# Design review: a minibinder for the bleomycin resistance protein

Target, bleomycin resistance protein from Nitrobacteraceae: MTDVTFEPAIPVLRIYDIAKAKEFYVDFLGFAIDWEHRYGPDFPLYMQVSRGGVKLHLSEHYGDGTPGSVVYIRGSNIAAFAKELNDKQARFARPSPTDTAPKITDPFGNVLRFDDATNTH

Starting binder: MSKEEEKQATLRYLYRRAKYAQDKFNEAYDLLKKNQEDDYISDHAESLMEYYLEQIEVLDFLIVALEAL

Predicted starting complex, target first:
């Protein structure tokens, strides 16, 4: 007897500019690009980025995600992540280096709400 | 003008409007980043970001809906 199982959900976020997406998610947030997919050179790009246990899909396709989506990401030691971002010389707004629940907006209006697991019950 | 020609002309207009709104959102996003410690300027930039994000959301919806016809 086999039960249905699911892996963690992967949010699909709408993006409009690949270079800006890579600058934000890879260079600033420290995510890695796992793979990229495009049916041809002029087709929209779809890619997976990840860091730790978090995976996100970033899509240029109209309709794959609602612009301005919000993703809630629980974790541990979130203040260290906030400090990491604060220490960077990035073109992006940086959280307070002690923030345990930073709210970070990407250049497409998507919002990542990080939250230290010790903040919720 | 045929119905298909009208559809394509409308899609081209929507794509241009979407590009314009995306550019304006990014202008406001950059303004916020440069001025995040100035409450007056940062509040203004956030208002512009919200305004243009709403336009982008509507335009994405309209493009998807029209392409489905």
């Amino acid at each position: 007897m086999t039960d249905v199982t699911f892996e963690p959900a992967i949010p699909v976020l709408r993006i409009y500019d690949i270079a800006k997406a890579k600058e934000f998610y890879v260079d600033f947030l420290g995510f890695a690009i796992d793979w990229e997919h495009r049916y041809g050179p002029d087709f929209p790009l779809y890619m997976q980025v990840s860091r730790g246990g978090v995976k996100l899909h970033l899509s240029e396709h109209y309709g794959d995600g609602t612009p301005g989506s919000v993703v809630y990401i629980r974790g541990s030691n979130i203040a260290a992540f906030a400090k990491e971002l604060n220490d960077k010389q990035a073109r992006f707004a940086r959280p307070s280096p002690t923030d345990t629940a930073p709210k970070i907006t990407d250049p497409f209006g998507n919002v990542l709400r990080f939250d230290d697991a010790t903040n919720t019950h | 003008m045929s119905k298909e020609e009208e559809k394509q002309a409308t899609l081209r207009y929507l794509y241009r409007r979407a590009k314009y709104a995306q550019d304006k959102f990014n202008e406001a996003y950059d303004l916020l980043k440069k001025n995040q410690e100035d409450d007056y300027i940062s509040d203004h930039a956030e208002s512009l970001m919200e305004y243009y994000l709403e336009q982008i959301e509507v335009l994405d919806f309209l493009i998807v809906a029209l392409e489905a016809l």

All structures and binding effects described here were computed, not measured.

## Contacts along both binder helices

With L to Q at binder position 53, predicted binding was far weaker than for the starting design. L53 had rested against target P67, G68 and G109, and the mutant could not be placed reliably. A polar amide probably suited this patch of proline and glycines poorly.

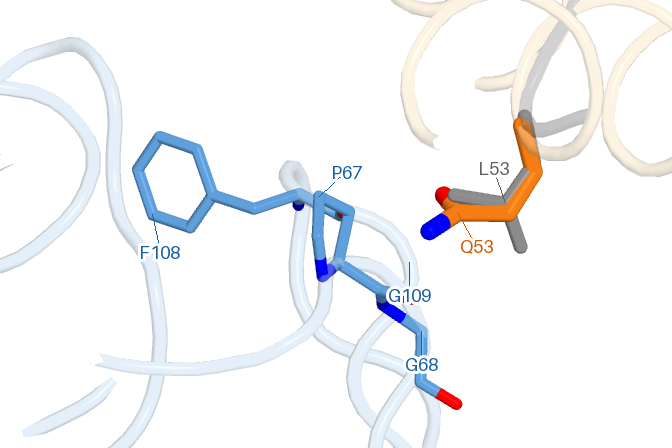
L (gray) to Q (orange) at position 53, overlaid on the earlier pose, with target P67, G68, F108 and G109 in blue. Throughout, dashed lines are the polar contacts of just the one model drawn; only those that persist from model to model count as bonds in the text.

Once D to W was introduced at position 30, the design became a much weaker binder in the prediction. D30 had formed a salt bridge with target R91, and the mutant had no dependable pose. Either the lost charge or the added bulk could have been responsible.

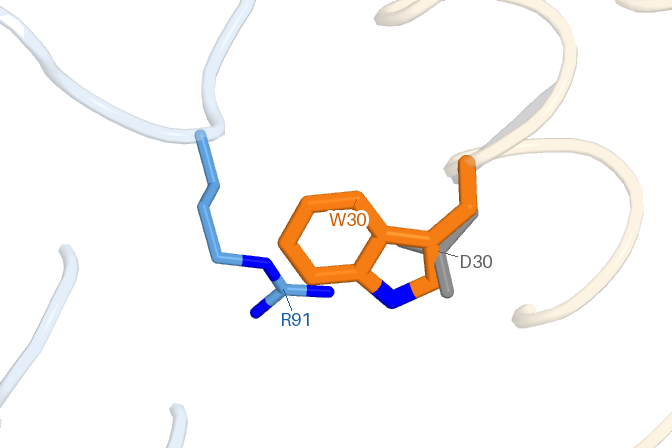
D to W at position 30, overlaid on the earlier pose beside target R91.

The mutant with V to L at position 64 was predicted to bind far more weakly. V64 had touched target Y62, and no trustworthy arrangement emerged with leucine. Both side chains are hydrophobic, which suggested a problem of size or shape.

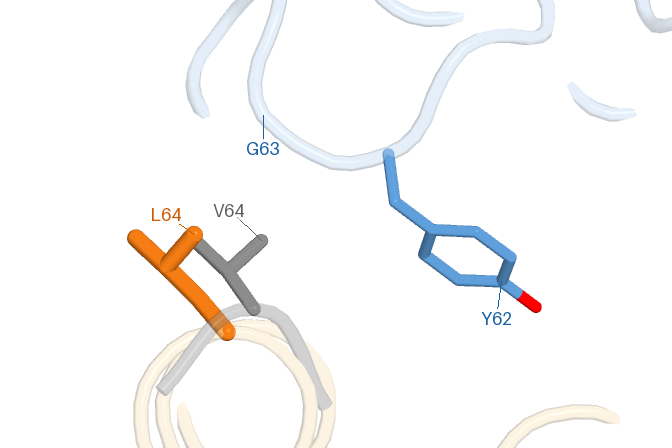
V to L at position 64, overlaid on the earlier pose near target Y62 and G63.

For Q to V at position 22, affinity was expected to fall sharply. Q22 had lain against target Y16, while the mutant's placement was uncertain. A short, branched side chain may have fitted poorly against the ring. The starting sequence remained the working design.

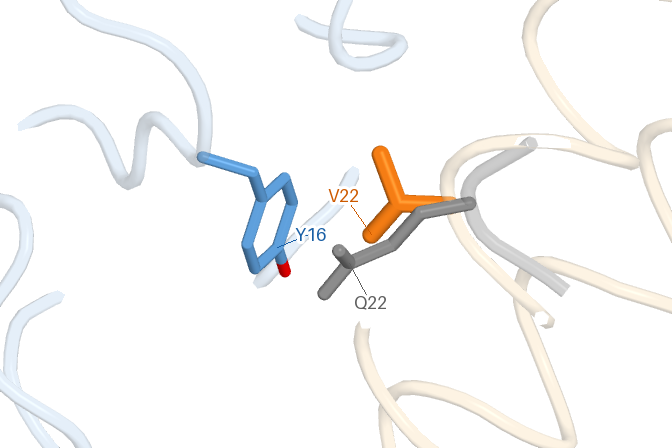
Q to V at position 22, with target Y16.

## The target's P67 loop, P107 loop and Y16

Modelled engagement of the target intensified with E to R at position 57, and this mutant became the working design. E57 had simply contacted target P67. Arginine touched T66 and P67 and hydrogen-bonded to the backbone of P67 and G68. The gain plausibly came from its ability to donate hydrogen bonds to backbone carbonyls, which glutamate lacks.

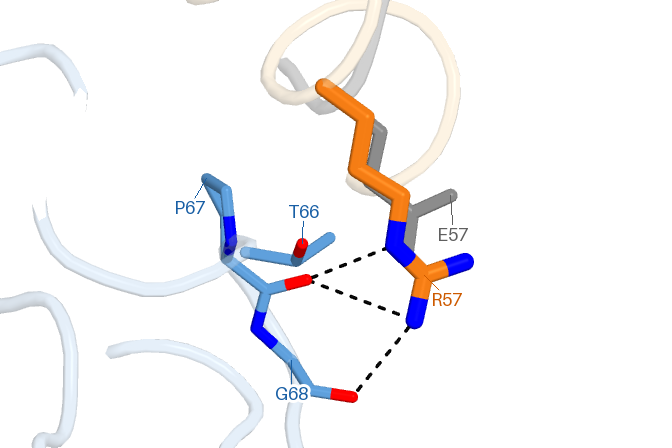
E to R at position 57, with target T66, P67 and G68.

With F to Y at position 25, computed binding was far weaker than for the working design. F25 had nestled against target P107, F108 and G109. Tyrosine kept P107 and F108 but exchanged the packing on G109 for a hydrogen bond to its backbone. That bond may not have repaid the cost of taking a hydroxyl out of water.

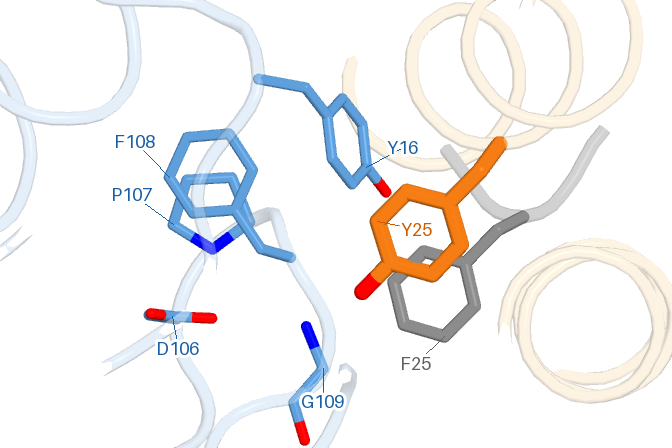
F to Y at position 25, with target Y16 and D106 through G109.

Once Q to S was introduced at position 22, the design became a weaker predicted binder. Serine only grazed target Y16, where glutamine had packed against it. As with valine, the side chain was probably too short.

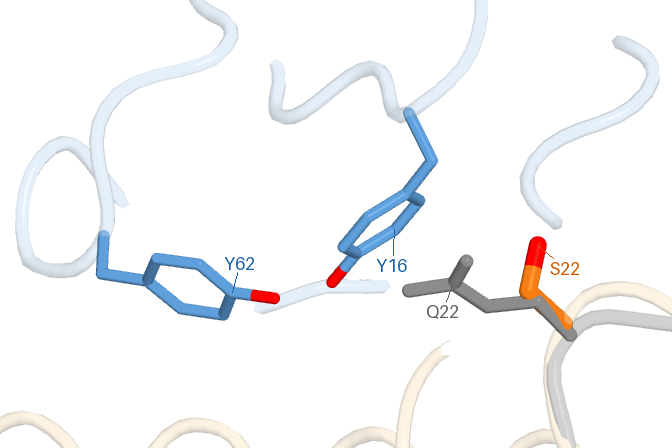
Q to S at position 22, with target Y16 and Y62.

The mutant with R to F at position 57, built from the working design, was computed to be the weaker of the two. Phenylalanine kept target T66 but lost the packing on P67 and the backbone hydrogen bonds. Binder L53 regained a contact with target G109, without making up the difference. This supported the inference that arginine's hydrogen bonds mattered more than its size.

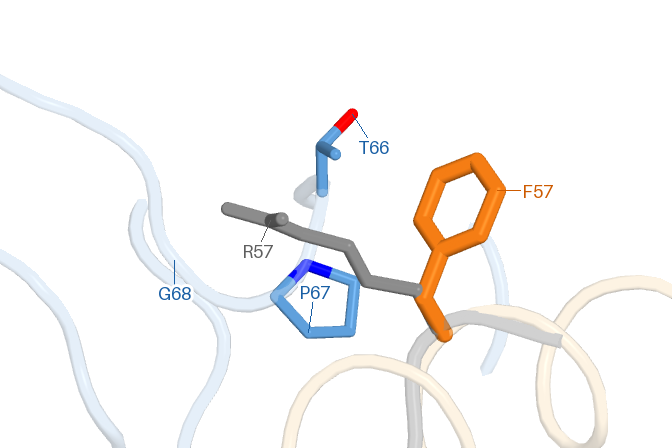
R to F at position 57, with target T66, P67 and G68.

For Y to L at position 29, a large drop in affinity was predicted. Y29 had spanned target F92, T105, D106 and P107 and hydrogen-bonded to the T105 backbone, whereas leucine reached only P107. Binder K33 also lost its hydrogen bond to the target R91 backbone, although binder N26 gained one to that of P107. The site appeared to need tyrosine's broad ring, its hydroxyl, or both.

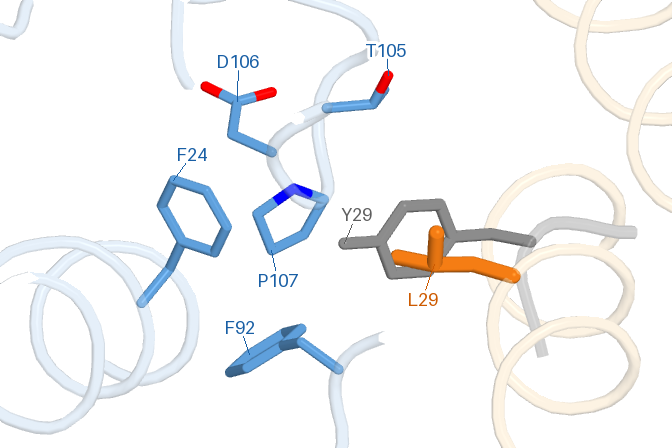
Y to L at position 29, with target F24, F92, T105, D106 and P107.

Predicted engagement waned with L to I at position 53. Both residues contacted target P67 and G68, so the contacts did not explain the loss.

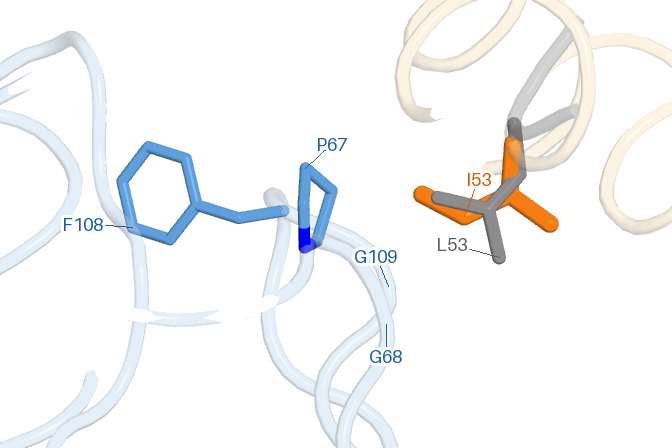
L to I at position 53, with target P67, G68, F108 and G109.

With Q to W at position 22, modelled binding was about the same as for the working design, and glutamine stayed. Tryptophan preserved the contact with target Y16 and added P67 and F108. The position evidently had room for a large residue, but wider contact brought no clear benefit.

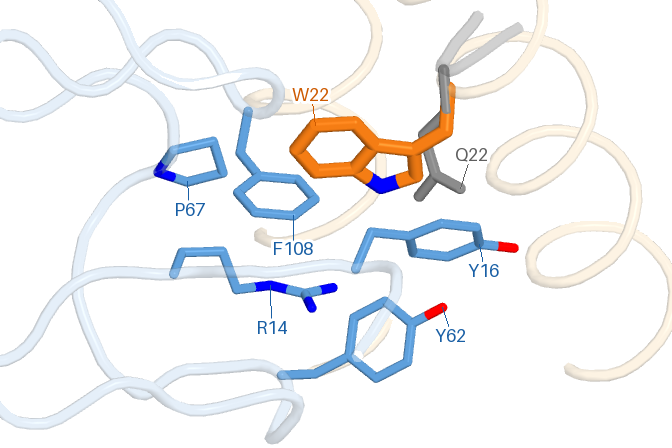
Q to W at position 22, with target R14, Y16, Y62, P67 and F108.

Once F to H was introduced at position 25, the design was expected to bind less tightly. Histidine stayed against target F108 and hydrogen-bonded to Y16 and the P107 backbone, but gave up packing on P107 and G109. Nearby, target K20 gained packing from binder N26 and a salt bridge from binder D30, while binder Y29 lost its packing on target T105. As with tyrosine, polar bonds seemed a poor substitute for phenylalanine's nonpolar fit.

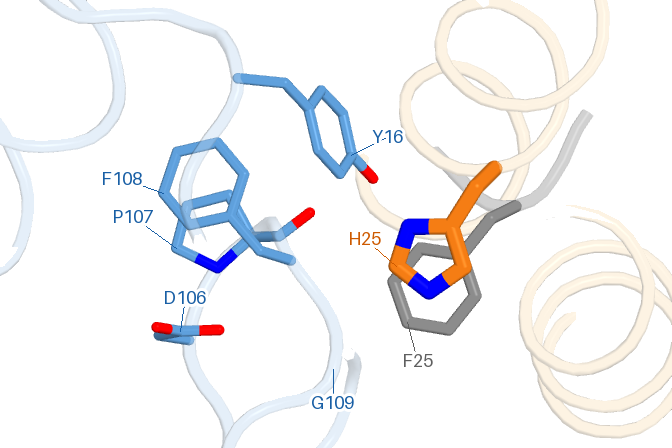
F to H at position 25, with target Y16 and D106 through G109.

The mutant with Y to E at position 29 was by far the weaker predicted binder when compared with the working design. It had no reliable pose, so its contacts could not be read. As with leucine, removing the tyrosine that reached from target F92 to P107 was a likely cause, and a negative charge near target D106 may have added to the cost.

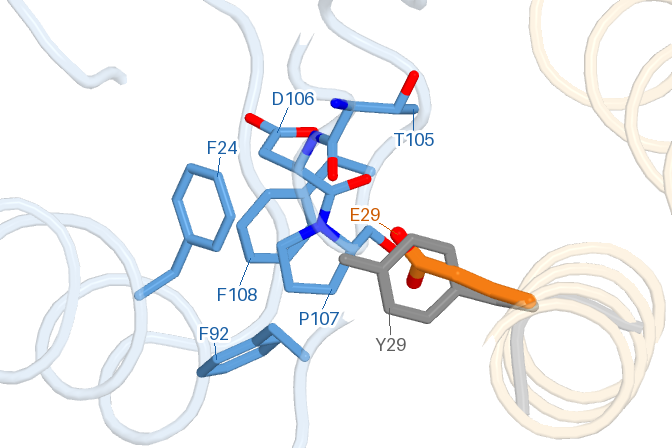
Y to E at position 29, overlaid on the earlier pose with target F24, F92 and T105 through F108.

## The binder's first helix, near target K20, Y62 and R91

For N to I at position 26, affinity was predicted to increase, and the change joined R57 in the working design. N26 had been hydrogen-bonded to target K20, whereas isoleucine packed against K20 and F108. Binder A18 also gained contact with target Y62, and binder D30 formed a salt bridge with K20. A hydrophobic residue probably suited the aromatic ring and the lysine's carbon chain, leaving the charged tip to D30.

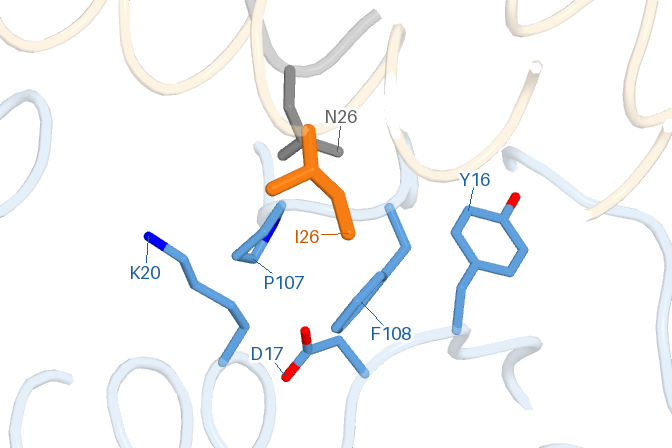
N to I at position 26, with target Y16, D17, K20, P107 and F108.

Computed engagement persisted essentially unchanged with Y to K at position 15, and tyrosine was retained. Both side chains lay against target Y62, suggesting that this contact did not require an aromatic ring.

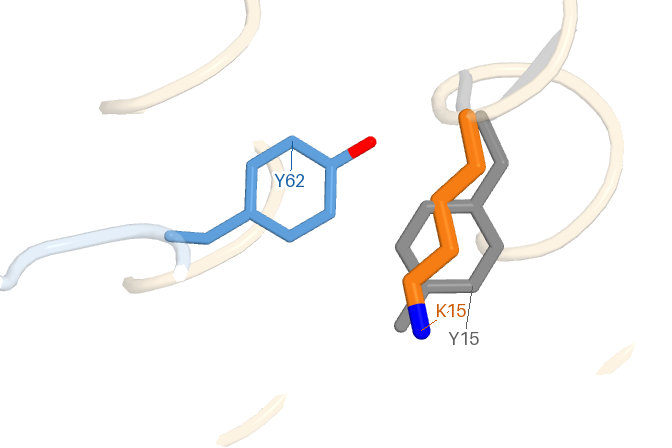
Y to K at position 15, with target Y62.

With K to Q at position 33, predicted binding was stronger than for the working design, and the change was kept. K33 had contacted target R91 and F92 and hydrogen-bonded to the R91 backbone. Glutamine kept F92 and bonded to the A93 backbone instead, while binder D30 recovered the salt bridge to R91 seen in the starting design. Removing a positive charge beside R91 may have favored that pairing.

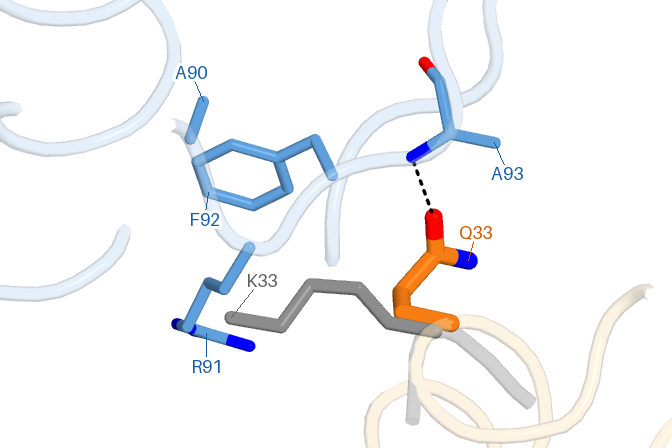
K to Q at position 33, with target A90, R91, F92 and A93.

Once K to E was introduced at position 34, the modelled binder was neither appreciably tighter nor weaker, and the change was not carried forward. Neither residue made lasting contact with the target, which probably explained why reversing the charge mattered so little.

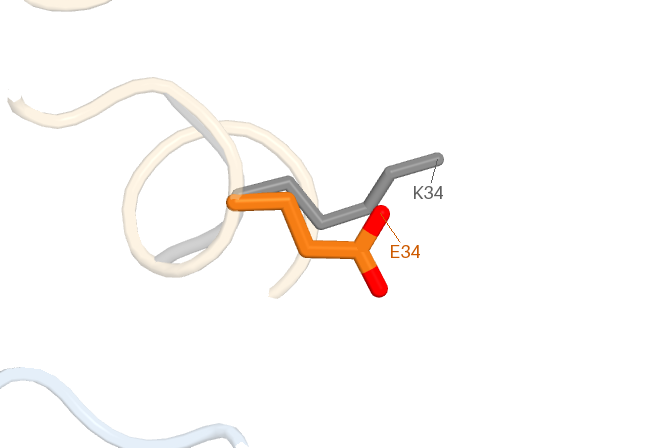
K to E at position 34, with no target residue close enough to be drawn.

## The interface as a whole

The best design combined E to R at position 57, N to I at position 26 and K to Q at position 33. It was predicted to bind far better than the start, with a confidently modelled interface.

Final binder: MSKEEEKQATLRYLYRRAKYAQDKFIEAYDLLQKNQEDDYISDHAESLMEYYLEQIRVLDFLIVALEAL

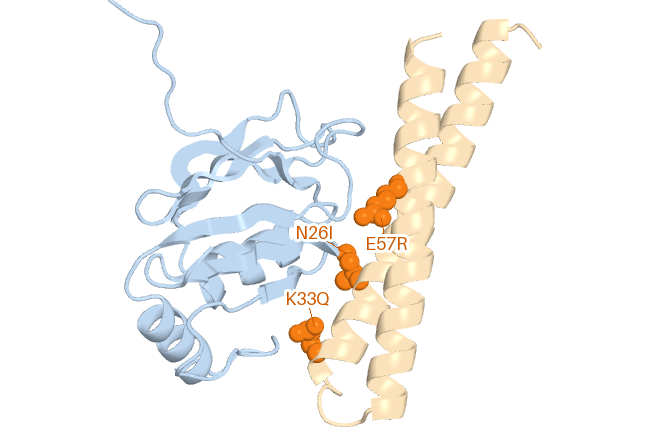
The final complex, with the target in pale blue, the binder in pale orange and side chains that differ from the start as orange spheres.

On the binder's first helix, the predictions favored phenylalanine at position 25 against target P107 through G109, and tyrosine at 29 across F92 and T105 through P107. Around these, they preferred hydrophobic isoleucine at 26 against target K20 and F108, acidic aspartate at 30 between K20 and R91, and neutral glutamine at 33 beside the A93 backbone. Position 22 appeared to need enough length to reach target Y16, which glutamine and tryptophan both supplied.

On the second helix, they favored leucine at 53 and hydrogen-bonding arginine at 57, both against target P67 and G68, and compact valine at 64 against Y62. Binder I56 and I63 added packing and D60 paired with target R14, but these were not varied.

The predictions argued against polar rings at 25, replacing tyrosine at 29, short residues at 22, tryptophan at 30, and even conservative hydrophobic changes at 53 and 64. Positions 15 and 34 each tolerated the one change tried. Extra hydrogen bonds or wider contact did not by themselves improve predicted binding, and the favored changes all left the packing of binder F25 and Y29 in place in the final design.